The target is a bacterial polymerase nucleotidyl transferase domain-containing protein: MQRSVEEYKERIQNNDYTLFMKQAIIRKLNDFFALQPIEKAWIFGSYSRGEETRKSDMDILVRFDHNANITLFKYAGMVNTLQELLHKKIDLVEEGQLKDFAGESADTDKILIYERRT

The starting nanobody, numbered sequentially along its chain: QVQLVESGGGLVQAGGSLRLSCTASGRTFDIDLIAWFRQAPGKERDRVSAIPADEDFTWYHDSVKGRFTISRDNAKNTVYLQMNSLKPEDTAVYYCAAELLFGPLSDDEFVYWGQGTQVTVSS

Co-folded model of the target and the binder:
């Protein structure tokens, strides 16, 4: 079952300021994704489980628009821009690129943070 | 490399209002949020309110919810704290701070502070 930002907020609601900080991060990501050929994006890994440390990478799963023509240069540009925006190392992974066990773990943990509006 | 200057403090009677201003200069593009803190004599510094640099949603400590309002004027690089229904326990030095969401490369420099402005609420 795919989790949403609403479920994510419920899971961390016991620390009101922590929720505010997580919302600020998610909104920055949404503003960036809205400018890209991205249909959906999720966080997964330690950040989705609330297990992150200051040194943890932020793991993001993306589904590109159906007809997007994403070159390696464009992809690397997106990662670099996102890392500059957040001052954080980002692991940006396209949906379907994770291998067997990692893919299953990500599908269990992932939380939808962006979906393009029609 | 960011300078913050607070203003608008002063002496006010209980039930009164003040508006604090925090004007930022320097390398403001590195700031993720602006927060207000306060420190009363003999107490630790407490976070009062926060607003992201590029979004309009806000955070308030429970002790000020419904009485204080944080806002931003990006054209002036200024963040405001409107303080209404003031109580004597709101008496403190109020500081604005510029914060990063994930922290800086150095642990010692992840927050920039203003010099503070005194707010005194008399009964």
């Amino acid at each position: 079952m795919q989790r949403s930002v609403e479920e994510y907020k419920e899971r961390i609601q016991n620390n009101d300021y922590t929720l505010f900080m997580k919302q600020a991060i998610i909104r920055k990501l949404n503003d960036f994704f809205a400018l890209q050929p991205i249909e959906k994006a999720w966080i997964f890994g330690s950040y989705s489980r609330g297990e992150e440390t200051r040194k943890s990478d932020m793991d993001i799963l993306v589904r590109f628009d159906h007809n997007a023509n994403i070159t390696l240069f464009k992809y690397a540009g997106m990662v670099n821009t996102l890392q500059e925006l957040l001052h954080k190392k980002i692991d940006l992974v396209e949906e379907g690129q994770l291998k067997d066990f990692a893919g299953e773990s990500a599908d269990t943990d992932k939380i939808l943070i962006y979906e393009r509006r029609t | 490399q960011v300078q913050l200057v607070e203003s608008g403090g002063g002496l006010v009677q209980a039930g009164g209002s003040l508006r604090l201003s925090c004007t930022a200069s320097g390398r403001t593009f590195d700031i993720d949020l602006i927060a207000w803190f306060r420190q009363a004599p003999g107490k630790e510094r407490d976070r009062v309110s926060a607003i992201p640099a590029d979004e309009d949603f806000t955070w308030y400590h429970d002790s000020v919810k419904g009485r204080f309002t944080i806002s931003r004027d990006n054209a002036k690089n200024t963040v405001y704290l409107q303080m209404n229904s003031l109580k004597p326990e709101d008496t403190a030095v109020y500081y604005c701070a510029a914060e990063l969401l994930f922290g800086p490369l150095s642990d010692d420099e992840f927050v920039y502070w203003g010099q503070g402005t005194q707010v005194t609420v008399s009964s």

All structures here are computer models, and all binding effects are predicted from them rather than measured.

Would serine in place of the binder's Glu55, threonine in place of Leu100 and glycine in place of Asp107 hurt binding? No, they are predicted to help, and this variant becomes the incumbent, the best design so far. In CDR2, Glu55 forms a salt bridge with target Arg27 but lies near target Asp31. Serine keeps contact with Arg27 without the like-charge repulsion, which may explain the gain, though three mutations share the credit. In CDR3, position 100 only grazes the target and 107 makes no steady contact.

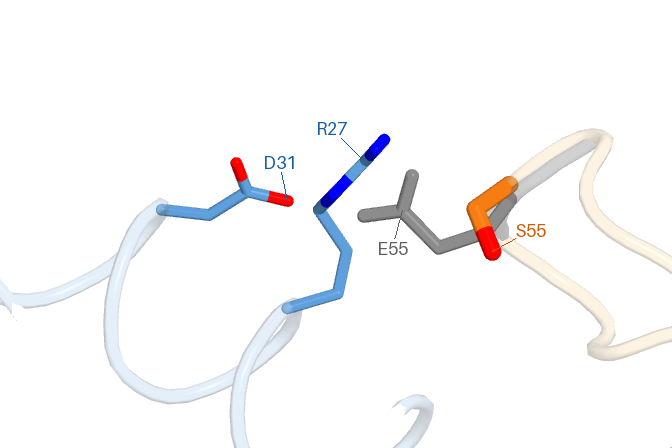
Serine in place of Glu55, with the old side chain gray, the new one orange, and target Arg27 and Asp31 blue. In every panel, a dashed line is a polar contact in that particular model; the text follows the consensus of the predictions, so the two can differ.

Are glycine in place of Asp32 and serine in place of Phe57 harmful or helpful to the complex? Very harmful, by prediction, so the incumbent stays. Asp32 in CDR1 pairs with target Lys28, while Phe57 in CDR2 rests against target Phe20, Gln23, Ala24 and Arg27. Glycine loses the salt bridge, and serine hardly reaches the helix. The binder shifts, and new salt bridges elsewhere apparently cannot compensate.

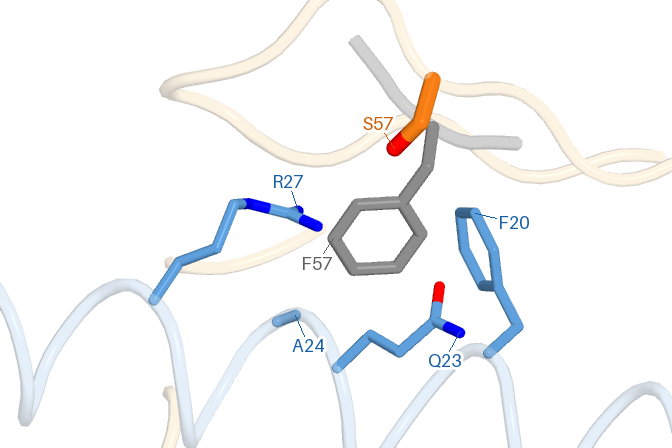
Serine in place of Phe57, with target Phe20, Gln23, Ala24 and Arg27.

Is binding gained or reduced with phenylalanine in place of Asp32, asparagine in place of Phe57 and phenylalanine in place of Asp108? Predicted binding is sharply reduced, and the variant is dropped. No reliable binding arrangement emerges. Asp108 has no steady contact to lose, so suspicion falls on the missing charge opposite target Lys28 and the missing ring at 57.

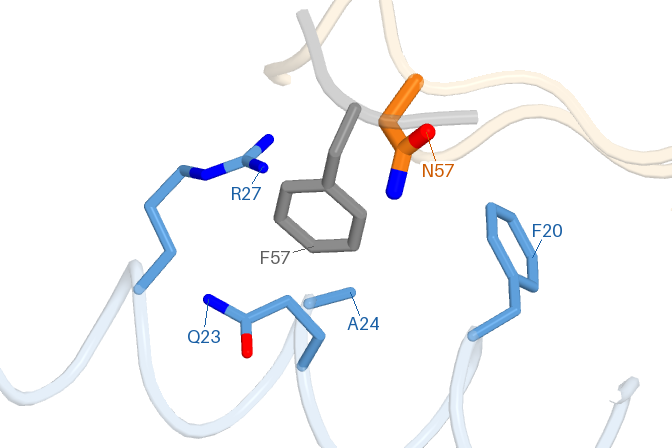
Asparagine in place of Phe57, with target Phe20, Gln23, Ala24 and Arg27.

If we introduce aspartate in place of Glu99 and phenylalanine in place of Asp108, should we expect improvement? No, expect no meaningful change, and the incumbent stands. In CDR3, Glu99 only brushes target Tyr17, whereas the shorter aspartate forms a salt bridge with target Arg54. Phe108 stays clear of the target and seems tolerated. The contacts do not explain why the added bridge brings no benefit.

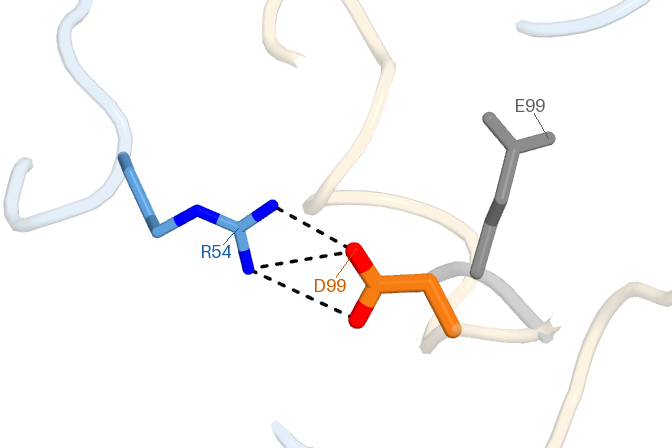
Aspartate in place of Glu99 near target Arg54, with the old binder laid onto the new pose.

Does a variant with glutamate in place of Asp32 and threonine in place of Gly107 outperform the incumbent? No, it is predicted to fall far short, and is set aside. The model cannot place it with confidence. Glutamate keeps the charge that suits target Lys28, so its extra length may matter, or threonine may disturb CDR3 where glycine allows flexibility.

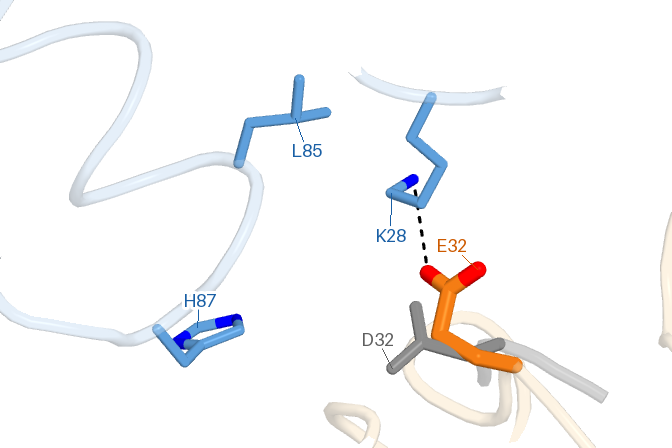
Glutamate in place of Asp32, with target Lys28, Leu85 and His87.

Would tryptophan in place of Pro52, tyrosine in place of Thr58 and phenylalanine in place of Glu99 hurt binding? Yes, they are predicted to hurt badly, and none is kept. In the incumbent's CDR2, Pro52 sits against target Phe20 and Thr58 grazes it, while Glu99 skims target Tyr17. Three aromatic rings may overcrowd this surface, but without a dependable model of the complex that remains a guess.

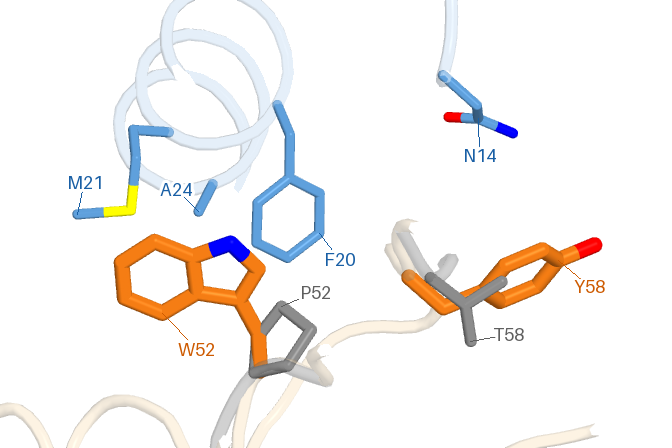
Tryptophan in place of Pro52 and tyrosine in place of Thr58, laid onto the earlier pose near target Phe20, Met21 and Ala24.

Are glutamine in place of Phe102 and aspartate in place of Gly107 harmful or helpful? Strongly harmful in the prediction, so both are discarded. Phe102 in CDR3 nestles among target Ile25, Tyr47, Met58, Leu86 and Lys88, a largely hydrophobic pocket ill suited to a polar amide. The variant finds no convincing fit. Since the starting design binds in the model with Asp107, losing the ring is the likelier cause.

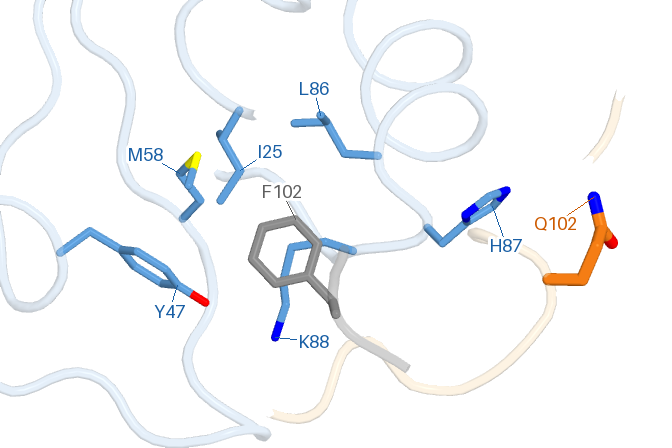
Glutamine in place of Phe102, laid onto the earlier pose among target Ile25, Tyr47, Met58, Leu86 and Lys88.

Is binding gained or reduced with tyrosine in place of Asp32 and isoleucine in place of Thr58? Greatly reduced, the calculation says, and the incumbent remains. The variant's placement is uncertain. Thr58 has only a glancing contact with target Phe20, so the clearer loss is the salt bridge to target Lys28, which neutral tyrosine cannot form.

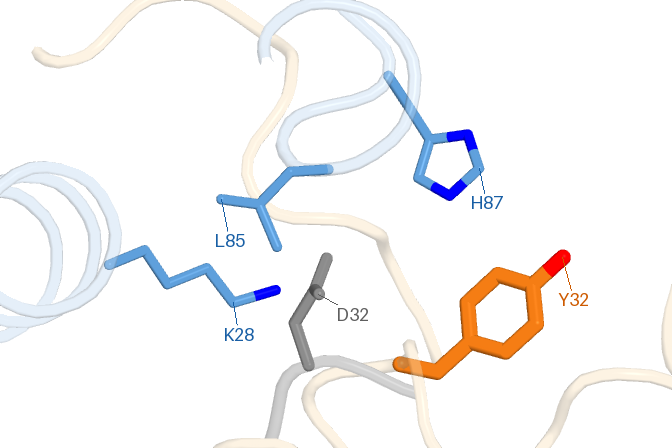
Tyrosine in place of Asp32, with target Lys28, Leu85 and His87.

With glutamine in place of Asp30 and aspartate in place of Leu101, should we expect improvement? No, expect a decline, so neither is carried forward. Position 30 in CDR1 just skims target His87 either way. Leu101 in CDR3 covers target Met21, Ala24, Ile25 and Lys28, but aspartate leaves that greasy patch for target Arg54 and His87. Neighboring Phe102 also loses target Tyr47, Met58 and Lys88. The new salt bridge with Arg54 seems a poor trade for so much packing.

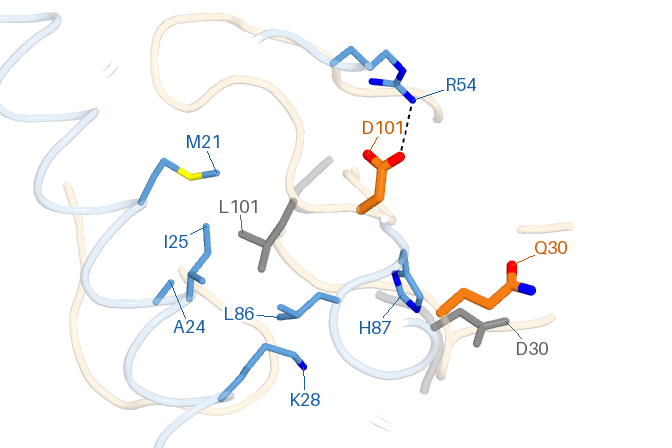
Aspartate in place of Leu101 and glutamine in place of Asp30, with target Met21, Ala24, Ile25, Lys28, Arg54 and His87.

Does a variant with serine in place of Phe57 and methionine in place of Trp59 outperform the incumbent? No, its predicted binding is much weaker, and it is dropped. Trp59 in CDR2 spreads across target Asp16, Tyr17 and Phe20, while methionine retains only Phe20. Serine gives up most of the contact at 57, and binder Asp54 loses its bridge to target Lys28. Removing both rings probably leaves too little holding CDR2 against the helix.

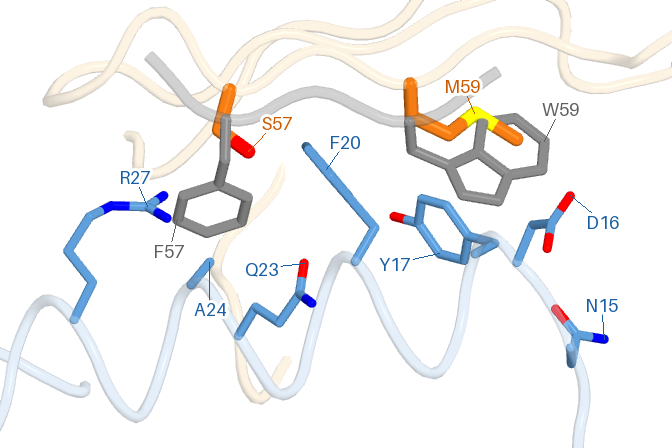
Methionine in place of Trp59 and serine in place of Phe57, with target Asp16, Tyr17, Phe20 and Arg27.

Would tyrosine in place of Asp32 and tryptophan in place of Leu33 hurt binding? Yes, severely, according to the prediction, and the incumbent holds. No trustworthy complex results. Leu33 in CDR1 lies against target Met21, where tryptophan may be too bulky. However, tyrosine again removes a partner of target Lys28, so the two effects cannot be separated.

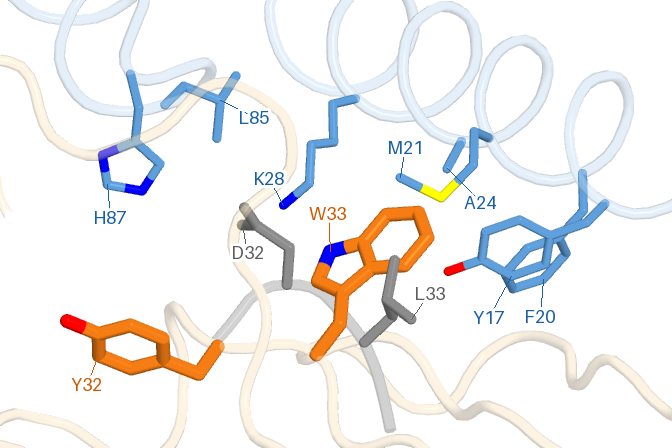
Tryptophan in place of Leu33 and tyrosine in place of Asp32, with target Phe20, Met21 and Lys28.

Are lysine in place of Leu33, glycine in place of Asp54 and serine in place of Thr58 harmful or helpful? They are computed to be very harmful and are not retained. Lysine brings charge to the hydrophobic contact with target Met21, and glycine removes the CDR2 salt bridge to target Lys28. Either could explain why the model settles on no clear arrangement, while Thr58 has little contact to lose.

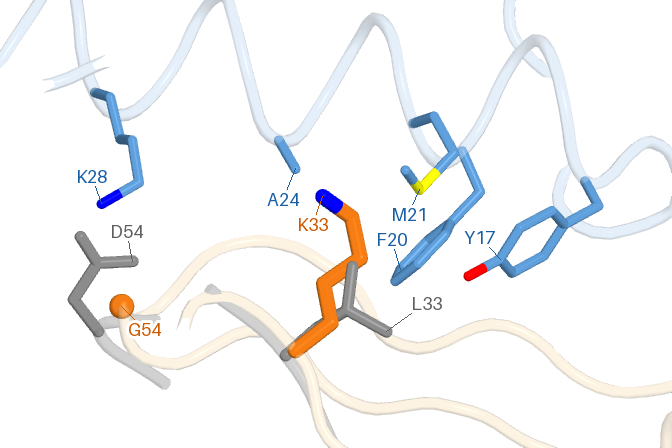
Lysine in place of Leu33 and glycine in place of Asp54, laid onto the earlier pose near target Phe20, Met21 and Lys28.

Is binding gained or reduced with lysine in place of Asp32 and glycine in place of Leu101? A large reduction is predicted, leaving the incumbent in place. The variant cannot be positioned reliably. Lysine would plausibly repel target Lys28, which aspartate attracts, and glycine has no side chain to cover target Met21, Ala24 and Ile25.

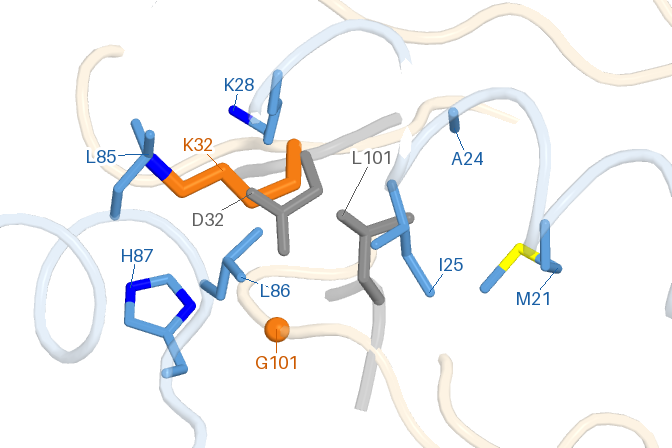
Glycine in place of Leu101 and lysine in place of Asp32, laid onto the earlier pose near target Met21, Ala24, Ile25 and Lys28.

With glutamate in place of Phe57 and alanine in place of Pro104, should we expect improvement? Yes, improvement is expected, and this becomes the incumbent. Glutamate trades the ring's broad packing for light contact with target Phe20 and Arg27. In CDR3, Pro104 only grazes target Arg54, but alanine touches target Met21 and makes a backbone hydrogen bond to target Tyr17. The binder shifts, and its Leu105 settles onto target Thr18, Met21 and Lys22. Removing proline's rigid ring may free the loop, and glutamate's charge may suit Arg27 better than serine or asparagine does, but neither mutation is tested alone.

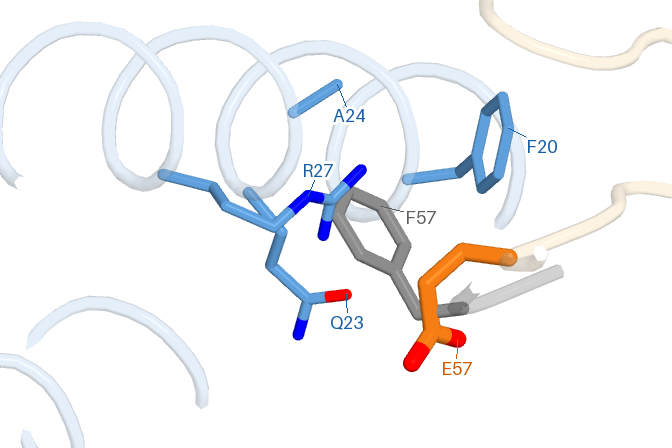
Glutamate in place of Phe57, with target Phe20, Gln23, Ala24 and Arg27.

Does a variant with glutamate in place of Asp30 and aspartate in place of Glu109 outperform this incumbent? Yes, it is predicted to bind better, and it takes over. Position 30 still only brushes target His87. In CDR3, Glu109 has no steady contact, whereas aspartate forms a salt bridge with target Arg54, a plausible source of the gain. Elsewhere, framework Asp62 moves away from the like-charged target Asp16 and meets target Gln13, though framework Lys65 loses its bridge to Asp16.

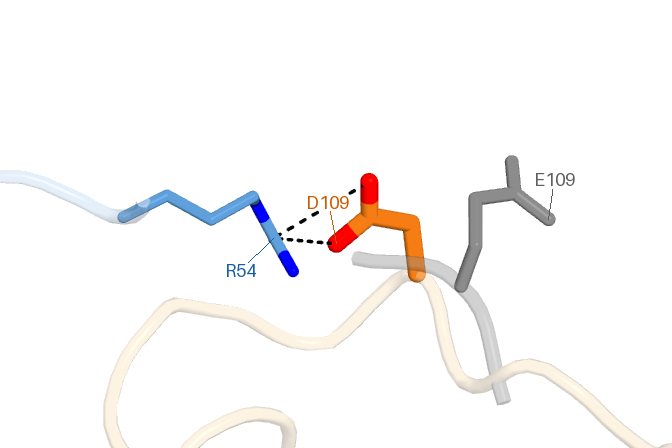
Aspartate in place of Glu109, with target Arg54.

That variant is the best overall, predicted to bind far better than the start. It carries the mutations to Glu30, Ser55, Glu57, Thr100, Ala104, Gly107 and Asp109: QVQLVESGGGLVQAGGSLRLSCTASGRTFEIDLIAWFRQAPGKERDRVSAIPADSDETWYHDSVKGRFTISRDNAKNTVYLQMNSLKPEDTAVYYCAAETLFGALSGDDFVYWGQGTQVTVSS

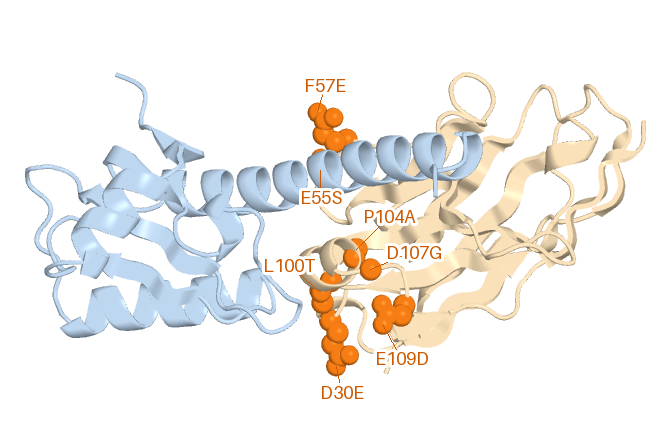
The whole final complex, with the target pale blue, the binder pale orange, and side chains that differ from the start as orange spheres.

The predictions favor a binder that covers this target's hydrophobic helical face. Phe102 supplies an aromatic ring for the pocket at target Ile25, Tyr47, Met58 and Leu86. Leu33, Leu101 and Leu105 supply aliphatic side chains around target Met21, with small Ala104 alongside. Compact Pro52 meets target Phe20, and broad Trp59 spans Tyr17 and Phe20.

Around that core, they favor acids facing the target's basic residues: Asp32 and Asp54 at Lys28, Asp109 at Arg54, and Glu57, which forms a salt bridge with Arg27 in the final model. Small, neutral Ser55 hydrogen-bonds to Arg27 without putting a negative charge beside target Asp31.

They argue against replacing Asp32, even with glutamate, against polar side chains or glycine at 101 or 102, and against adding bulk at 33 or 52. Because every trial combines mutations, these preferences are inferences rather than isolated effects.